# A nanobody against a BlaI family transcriptional regulator

The target was a BlaI family transcriptional regulator from an Oscillospiraceae bacterium.

Target sequence: MKQVKISDAELVLMERIWAKEGIRAAQLVQLEKEEMGWSRNTTYTLLTRMVEKGIIRRDEPGFCCTALISKEQVRAGQTHTLIEKLYEGSRQMFLASFLKSEKISAKELEEIRRMIEEDEK

Starting nanobody, numbered sequentially rather than by an antibody scheme: QVKLQESGGGLVQPGGSLRLSCASSVPVSSISLMGWYRQAPGKQRELVAGILQDGRPSYADSVKGRFTISRDDAKNTVFLQMNSLTTEDTAVYYCNAQELRGLWIDQYWGQGTQVTVSS

Predicted complex (target, then binder):
Amino acid sequence: MKQVKISDAELVLMERIWAKEGIRAAQLVQLEKEEMGWSRNTTYTLLTRMVEKGIIRRDEPGFCCTALISKEQVRAGQTHTLIEKLYEGSRQMFLASFLKSEKISAKELEEIRRMIEEDEK
Amino acid sequence: QVKLQESGGGLVQPGGSLRLSCASSVPVSSISLMGWYRQAPGKQRELVAGILQDGRPSYADSVKGRFTISRDDAKNTVFLQMNSLTTEDTAVYYCNAQELRGLWIDQYWGQGTQVTVSS
């Protein structure tokens, strides 16, 4: 078993790729030069690492990027980590704190309940 | 903790077909991403095909239209059907599973199965 991490920099690129599947590396270079100040070499190095990690696929011509993991998968993992680190692993503590701080209405609670029941079946 | 066992490799003539299997010790439906990699002598390991947890496949350009990845949740097995094989497909094929835990990726590899395409 080998552990690797999606770096913060790689996550910046993943967000772009999730937003536009098949986006070209040249487009990513331009976006990240403007947003992050990254050189062309920095962006290409990150993309190459992401291919090696198996989280994106490179297609030719043009180094077109396709995500191999979904935003939902990463979101679920991040939520789990938050619950472990800040709520002692308690999903109940997390939900109670969230519902309390966000002042969720009775209407919203009913909508959330309905959504959960549909997924359970 | 995830154990992967490949099978189905062998010797085949150009134009022939093989079907690789990868049995998993955990439900394949629970794994974030599974895939097949291959490594020819003197070359770097390359991704051949992947299948997402939701069943969506992806393929390297060099195998599109010839290879098909699929998943059988009841058998906890991922398959790679390889058609129209050429000598360029000769390699050790590795099954790979990835589990996401936050921004961490736990990667698991099988021991590999040899595919040889030779006349």
């Amino acid at each position: 078993m080998k552990q690797v991490k999606i770096s913060d920099a790689e996550l910046v690129l993943m967000e772009r790729i999730w937003a536009k599947e098949g986006i070209r590396a040249a487009q990513l270079v331009q976006l990240e030069k403007e947003e992050m100040g990254w050189s062309r070499n920095t962006t290409y190095t990150l993309l190459t690492r992401m291919v090696e990690k198996g989280i994106i696929r490179r297609d030719e011509p043009g180094f077109c990027c396709t995500a191999l993991i979904s935003k939902e998968q990463v979101r679920a993992g991040q939520t789990h980590t938050l619950i472990e680190k800040l709520y002692e692993g308690s999903r109940q503590m997390f939900l109670a704190s969230f519902l309390k701080s966000e002042k969720i209405s009775a209407k919203e609670l009913e909508e959330i309940r309905r959504m959960i029941e549909e997924d359970e079946k | 903790q995830v154990k992967l066992q490949e099978s189905g490799g062998g010797l085949v003539q150009p134009g022939g077909s093989l079907r690789l299997s990868c049995a998993s010790s955990v439900p394949v439906s629970s794994i974030s991403l599974m895939g097949w990699y291959r490594q020819a002598p003197g070359k770097q390991r390359e991704l051949v095909a992947g299948i997402l947890q939701d069943g969506r496949p992806s393929y390297a350009d060099s195998v599109k239209g010839r290879f098909t990845i699929s998943r059988d949740d009841a058998k906890n097995t991922v398959f790679l059907q390889m058609n129209s094989l050429t000598t360029e497909d000769t390699a050790v094929y590795y099954c790979n599973a990835q589990e996401l835990r936050g921004l961490w990726i736990d990667q698991y590899w099988g021991q590999g199965t040899q595919v040889t395409v030779s006349s």

All structures and effects on binding described here were computed predictions, not laboratory measurements.

## The CDR loops and the target's N-terminal segment

In step 1, given p.Leu52Phe, p.Leu100Asp and p.Ile105Thr, predicted binding dropped sharply. In the starting design, CDR2 Leu52 had rested on target Leu68 and Ile69, and CDR3 Leu100 on target Ile69 and Val74. CDR3 Ile105 had paired its backbone with target Val4 and lain against Val4 and Ile6. The variant could not be placed reliably. Putting charged and polar groups on these greasy surfaces was a plausible cause, although no replacement was tested alone.

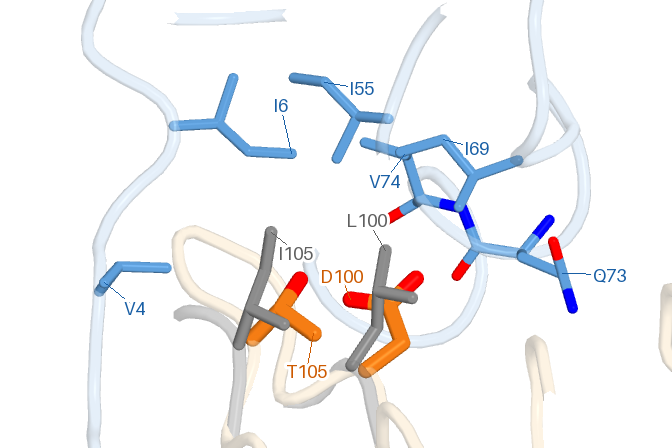
The replacements p.Ile105Thr and p.Leu100Asp, laid onto the starting pose near target Val4, Ile6, Ile69 and Val74, with old side chains gray, new ones orange and target residues blue. Dashes in these pictures mark polar contacts in a single prediction; a bond that most other predictions lack is treated as absent in the text.

In step 2, the binder carried p.Ser32Thr, p.Ser58Thr and p.Asp106Thr, and its predicted affinity rose. CDR2 Thr58 hydrogen-bonded to target Arg57, which serine had only grazed. CDR1 Thr32 lost the backbone hydrogen bond to target Gln73, while CDR3 Thr106 stayed against target Met1 but gave up a hydrogen bond to Gln3. Elsewhere, binder Ile105 reached target Ile55, binder Leu52 and Leu100 left target Ile69, and binder Gly102 lost its backbone bond to target Gly77. The Arg57 bond may have helped, but the credit was shared, and all three threonines entered the baseline, the best design so far.

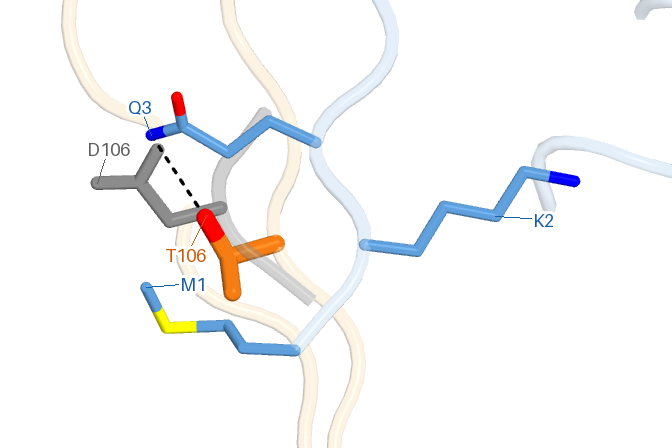
The replacement p.Asp106Thr beside target Met1, Lys2 and Gln3.

With p.Leu100Arg in step 3, the complex was predicted to form far less readily. The baseline's leucine had lain against target Gln73 and Val74. Arginine instead met target Ile69 and hydrogen-bonded to the backbones of Gly54 and Leu68, while binder Gln98 lost its own bond to Gly54. The new bonds apparently could not pay for bringing a charge into a largely nonpolar site.

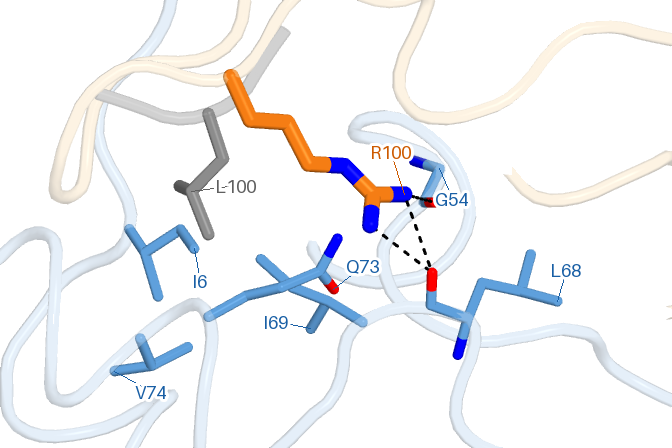
The replacement p.Leu100Arg among target Gly54, Leu68, Ile69, Gln73 and Val74.

Step 4 introduced p.Tyr59Arg, and modelled binding was about steady. This CDR2 position hydrogen-bonded to target Arg57 through its backbone both before and after. Either side chain could leave such a bond intact, which probably explained the indifference. The baseline kept tyrosine.

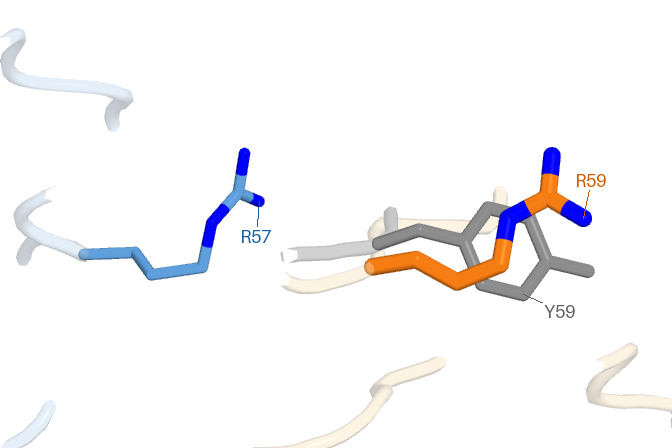
The replacement p.Tyr59Arg next to target Arg57.

Step 5, combining p.Thr32Leu, p.Trp104Leu and p.Ile105Met, was predicted to be strongly unfavorable. Binder Thr32 had only brushed target Gln73, but Trp104 had spread across target Gln3, Val4 and Lys5, and Ile105 had nestled against target Ile6 and Ile55. No dependable pose emerged. Losing the broad ring, or the branched isoleucine that suits an extended backbone, may have loosened CDR3 from the target's N-terminal segment.

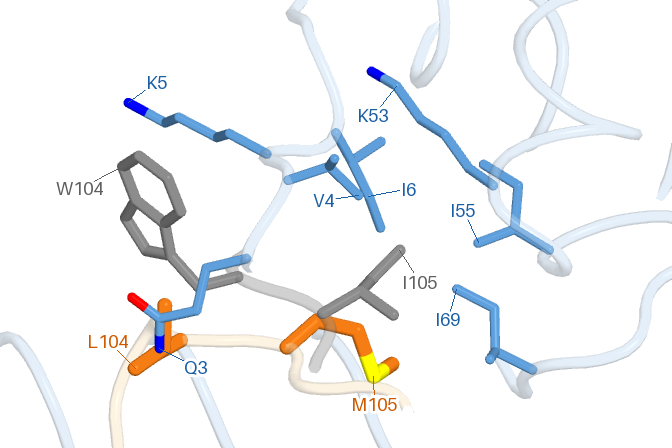
The replacements p.Ile105Met and p.Trp104Leu, laid onto the baseline's pose along target Gln3, Val4, Lys5 and Ile6.

## Positions 100 and 103 of CDR3

Given p.Tyr59Met, p.Leu100Ile and p.Leu103Arg in step 6, predicted binding dropped. Binder Met59 preserved the backbone bond to target Arg57, and Ile100 shifted from target Gln73 and Val74 to Ile69. Binder Leu103 had contacted target Lys5, Ile6, Leu11 and Gln78. Arginine kept the backbone pairing with Ile6 and the contact with Gln78, and formed a salt bridge with target Asp8, but abandoned the other packing. The salt bridge may have been a poor trade, though Ile100 could also have been responsible.

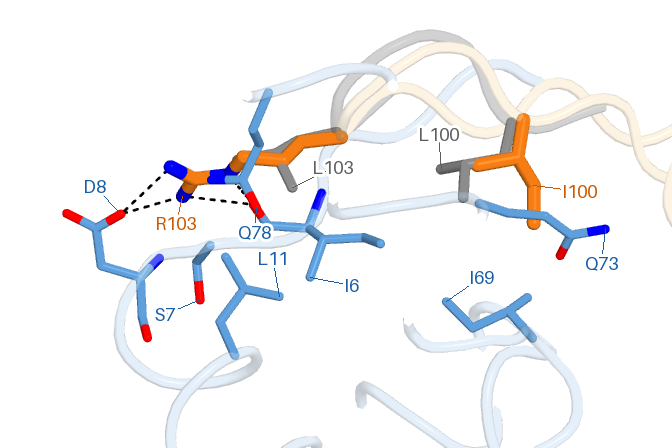
The replacements p.Leu103Arg and p.Leu100Ile near target Ile6, Asp8, Leu11, Ile69 and Gln78.

When the binder carried p.Leu100Ser alone in step 7, its expected affinity fell steeply. Leucine's contacts with target Gln73 and Val74 gave way to a complex with no trustworthy arrangement. Serine is small and polar, so together with the arginine result this suggested that the site needed nonpolar bulk.

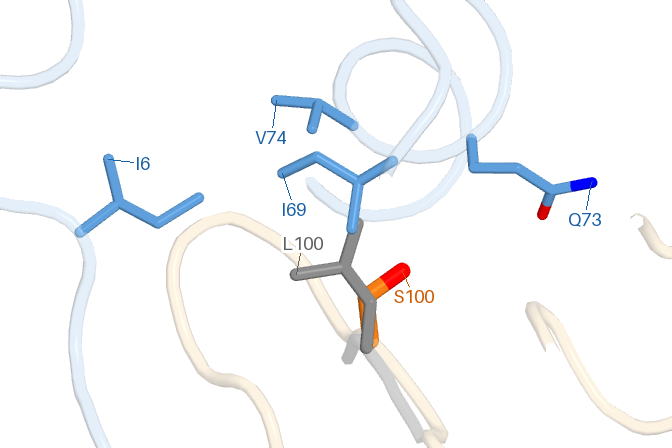
The replacement p.Leu100Ser near target Ile69, Gln73 and Val74.

After p.Arg56Lys and p.Leu100Met in step 8, the complex was predicted to form more readily. CDR2 position 56 made no lasting contact with either side chain, and Met100 lay against target Gln73 and Val74 as leucine had. Binder Gln98 gained packing on target Gly54, Leu103 traded packing on target Ile6 and Leu11 for Gly77, and Ile105 left target Ile55. Flexible, nonpolar methionine may have let the loop settle better, but its effect was not separated from the lysine's. Both joined the baseline.

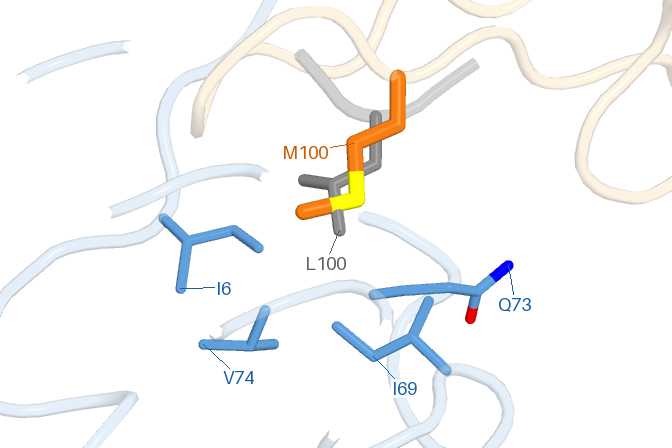
The replacement p.Leu100Met near target Ile6, Ile69, Gln73 and Val74.

## CDR2 and the beginning of CDR3

Step 9 introduced p.Leu52Arg, and the prediction showed tighter binding. In this baseline, CDR2 Leu52 had only skimmed target Leu68, and arginine made similarly faint contact with Leu68 and Ser70. The gain belonged to this single replacement, yet the contacts did not explain it. Arg52 was carried forward.

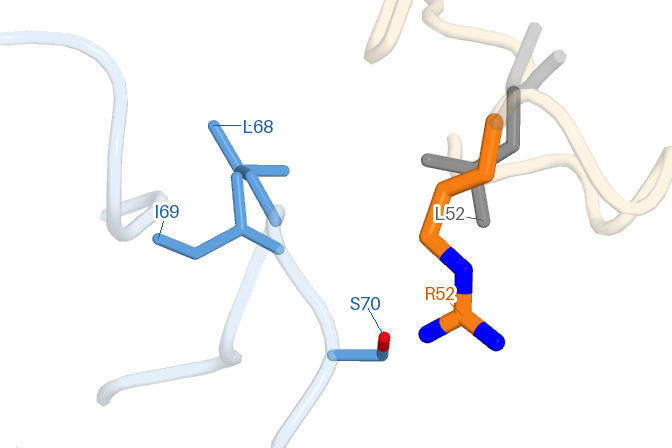
The replacement p.Leu52Arg beside target Leu68, Ile69 and Ser70.

Step 10, with p.Gln53Glu, p.Gln98Leu and p.Glu99Thr, was computed to be highly unfavorable. Binder Gln53 had hardly reached target Gln73, and Glu99 had no stable partner. Binder Gln98, however, had both leaned on target Gly54 and hydrogen-bonded to its backbone, a bond that a leucine side chain cannot make. The variant had no reliable pose, so this remained only a candidate explanation.

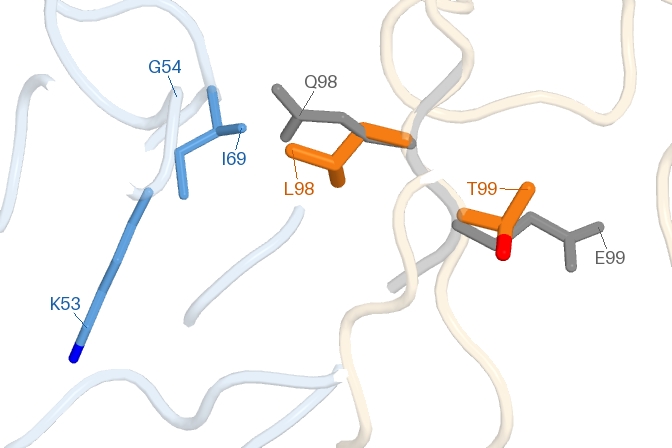
The replacements p.Gln98Leu and p.Glu99Thr, laid onto the baseline's pose near target Lys53, Gly54 and Ile69.

Given p.Gln53Glu and p.Pro57Thr in step 11, predicted binding stayed roughly level. Binder Glu53 grazed target Gln73 just as glutamine had, and binder position 57 found no persistent partner as proline or threonine. Both CDR2 positions seemed peripheral, making Glu53 a less likely cause of the previous loss. Neither replacement was kept.

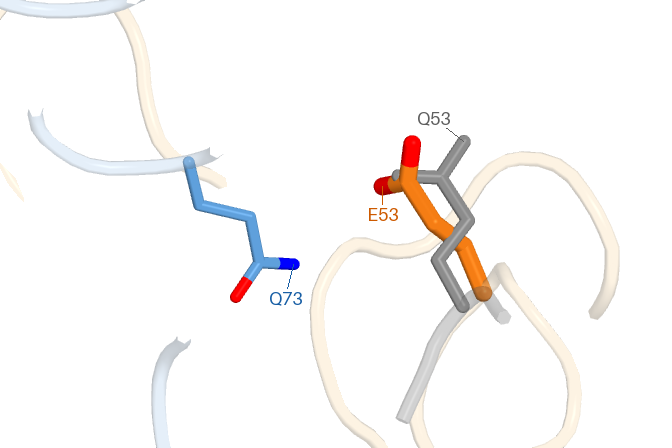
The replacement p.Gln53Glu near target Gln73.

With the binder carrying p.Arg101Ser in step 12, its computed affinity held about steady. Neither side chain at this CDR3 position engaged the target consistently. Binder Gln107 lost its backbone pairing with target Lys2 at little apparent cost, and the baseline was unchanged.

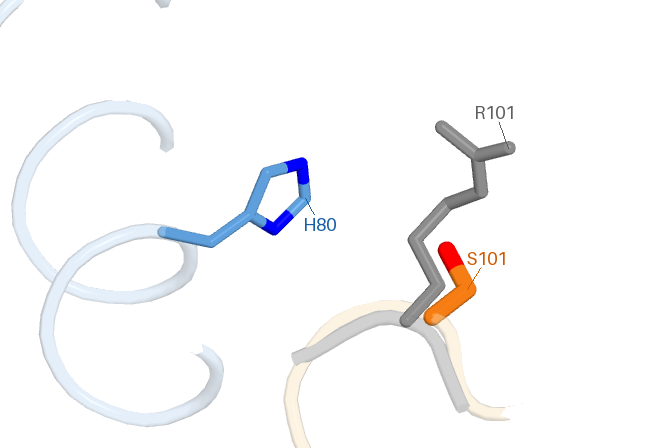
The replacement p.Arg101Ser, shown with target His80.

Under p.Gln98Leu alone in step 13, the complex was expected to form much less readily. Where the binder's glutamine had bonded to and rested on target Gly54, leucine left the pose unresolved. This replacement was therefore enough to account for the loss in step 10, perhaps because this version of CDR3 relied on the hydrogen bond to hold its position.

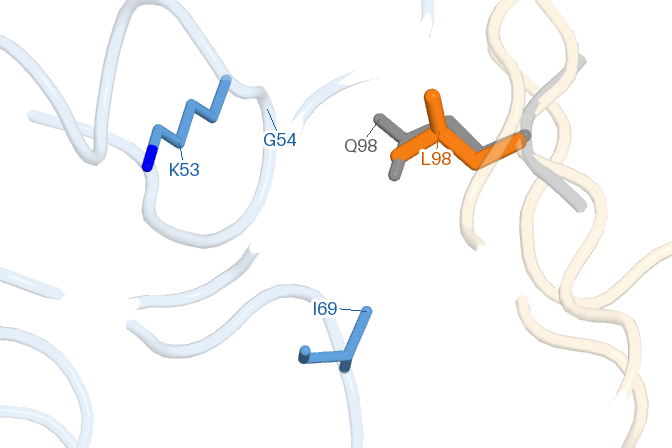
The replacement p.Gln98Leu, laid onto the baseline's pose near target Lys53, Gly54 and Ile69.

## Around target Leu68 and Gly54

Step 14 introduced p.Arg52Gln and p.Leu103Val, and modelled binding was far looser. Binder Gln52 made only glancing contacts, from target Ala67 to Ser70. Binder Val103 retained the backbone pairing with target Ile6 and met Lys5 and Gln78, but lost leucine's contact with Leu11. A new hydrogen bond from binder Gln53 to target Gln73 and packing of binder Thr58 on target Arg57 did not compensate. Valine may have been too short, although removing Arg52 could also have contributed.

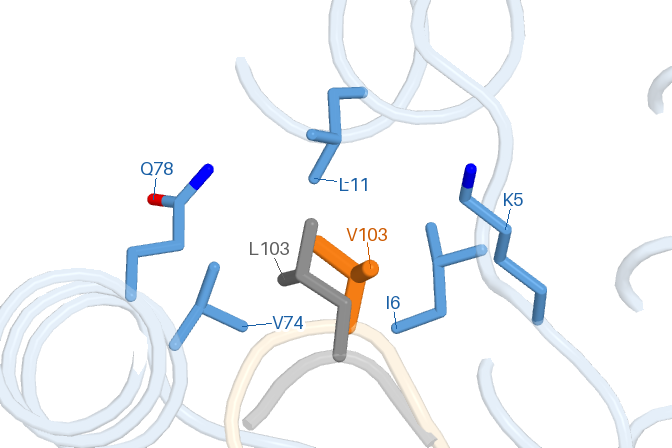
The replacement p.Leu103Val among target Lys5, Ile6, Leu11, Val74 and Gln78.

Step 15, pairing p.Arg52Gln with p.Thr106Ser, was unfavorable in the prediction. Binder Gln52 now hydrogen-bonded to the backbone of target Leu68, which arginine had only brushed, and Ser106 stayed against target Met1 as threonine had. The contacts offered no clear reason for the decline. Both variants with Gln52 had lost ground, hinting at a preference for arginine, and the milder loss here cast further suspicion on Val103.

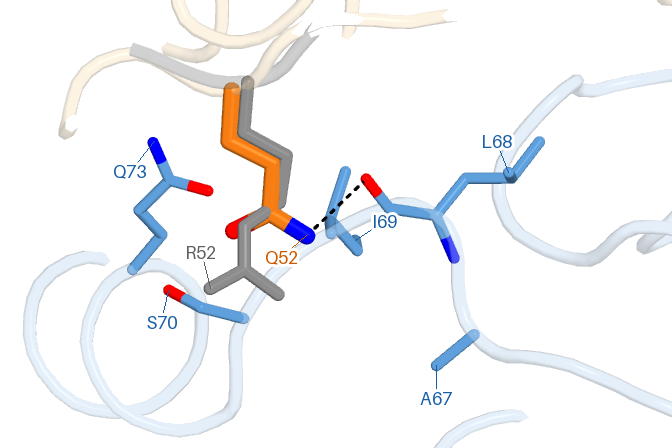
The replacement p.Arg52Gln beside target Ala67, Leu68, Ile69 and Ser70.

Given p.Pro57Thr, p.Gln98Leu and p.Glu99Thr in step 16, predicted binding dropped heavily. Binder Pro57 and Glu99 had no regular target contacts to lose, whereas Gln98 had held target Gly54. Again no credible pose was found, suggesting that the two threonines did not offset the effect of Leu98.

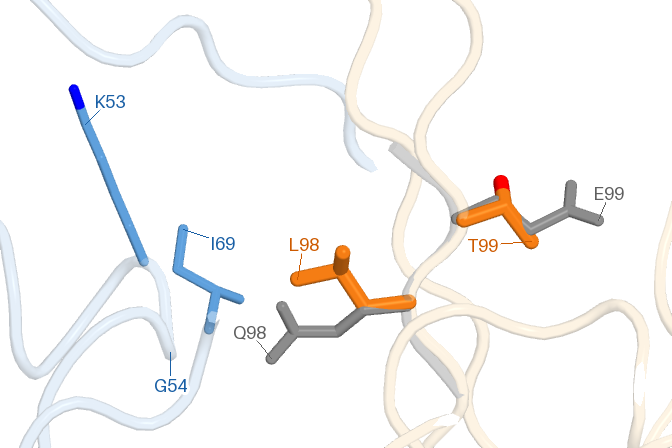
The replacements p.Gln98Leu and p.Glu99Thr, laid onto the baseline's pose beside target Lys53, Gly54 and Ile69.

In step 17, the binder carried p.Gln98Leu together with p.Arg101Ser, and its predicted affinity rose. Binder Leu98 rested on target Gly54 without the old hydrogen bond, and Ser101 lightly touched target Gln3, where arginine had no stable contact. Binder Gln107 exchanged its backbone pairing with target Lys2 for a hydrogen bond to the backbone of target Glu52.

Separately, Leu98 had been very costly and Ser101 neutral, so the benefit depended on the combination. Removing the bulky arginine may have let CDR3 adjust to leucine, making the Gly54 bond dispensable. Both replacements entered the baseline.

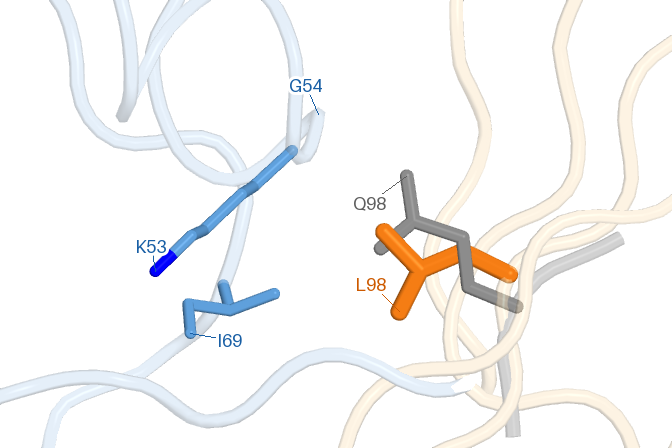
The replacement p.Gln98Leu near target Lys53, Gly54 and Ile69.

After p.Arg52Ile and p.Thr58Asn in step 18, the complex was predicted to form far less readily. Binder Arg52 had skimmed target Leu68, Ile69 and Ser70, while Thr58 had hydrogen-bonded to target Arg57 and pressed against Leu68. The variant could not be positioned with confidence. Asparagine can hydrogen-bond but lacks threonine's methyl group, so it may have served this mixed surface poorly, though the loss of Arg52 could have mattered as much.

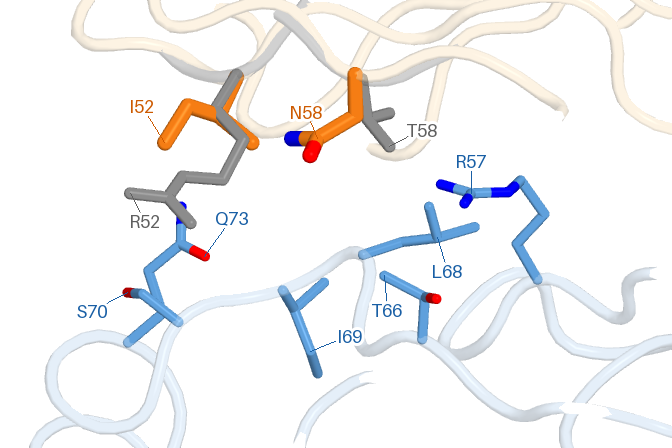
The replacements p.Thr58Asn and p.Arg52Ile, laid onto the baseline's pose near target Arg57, Leu68, Ile69 and Ser70.

## The interface as a whole

The best design was the baseline from step 17, carrying p.Ser32Thr, p.Leu52Arg, p.Arg56Lys, p.Ser58Thr, p.Gln98Leu, p.Leu100Met, p.Arg101Ser and p.Asp106Thr. It was predicted to bind far better than the starting nanobody, with a confidently modelled interface.

Its sequence: QVKLQESGGGLVQPGGSLRLSCASSVPVSSITLMGWYRQAPGKQRELVAGIRQDGKPTYADSVKGRFTISRDDAKNTVFLQMNSLTTEDTAVYYCNALEMSGLWITQYWGQGTQVTVSS

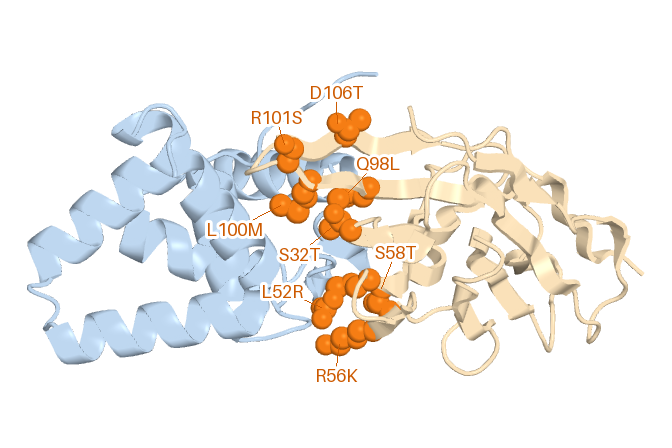
The whole final complex, with the target pale blue, the binder pale orange and the side chains that differ from the start as orange spheres.

The predictions favored a CDR3 running along the target's N-terminal segment, with the backbones of binder Leu103 and Ile105 paired to target Ile6 and Val4. Binder Trp104 covered target Gln3 to Lys5, and Thr106 and Tyr108 flanked target Met1. Every variant that altered Leu103, Trp104 or Ile105 fared worse, although always alongside other replacements. Binder position 100 was best served by methionine or leucine, facing target Ile69, Gln73 and Val74.

A second patch centered on target Arg57 and Leu68. The predictions favored Thr58, which offered a hydrogen bond to the former and packing to the latter, supported by binder Leu33 and Leu47 and by a salt bridge from framework Asp61 to Arg57. They also favored arginine at binder position 52, for reasons its contacts did not reveal, while binder positions 53, 57 and 59 appeared tolerant.

The clearest things to avoid, by these predictions, were a charged or small polar side chain at binder position 100, and Leu98 while Arg101 remained. Against target Gly54, position 98 worked as a hydrogen-bonding glutamine, and better still as leucine accompanied by Ser101.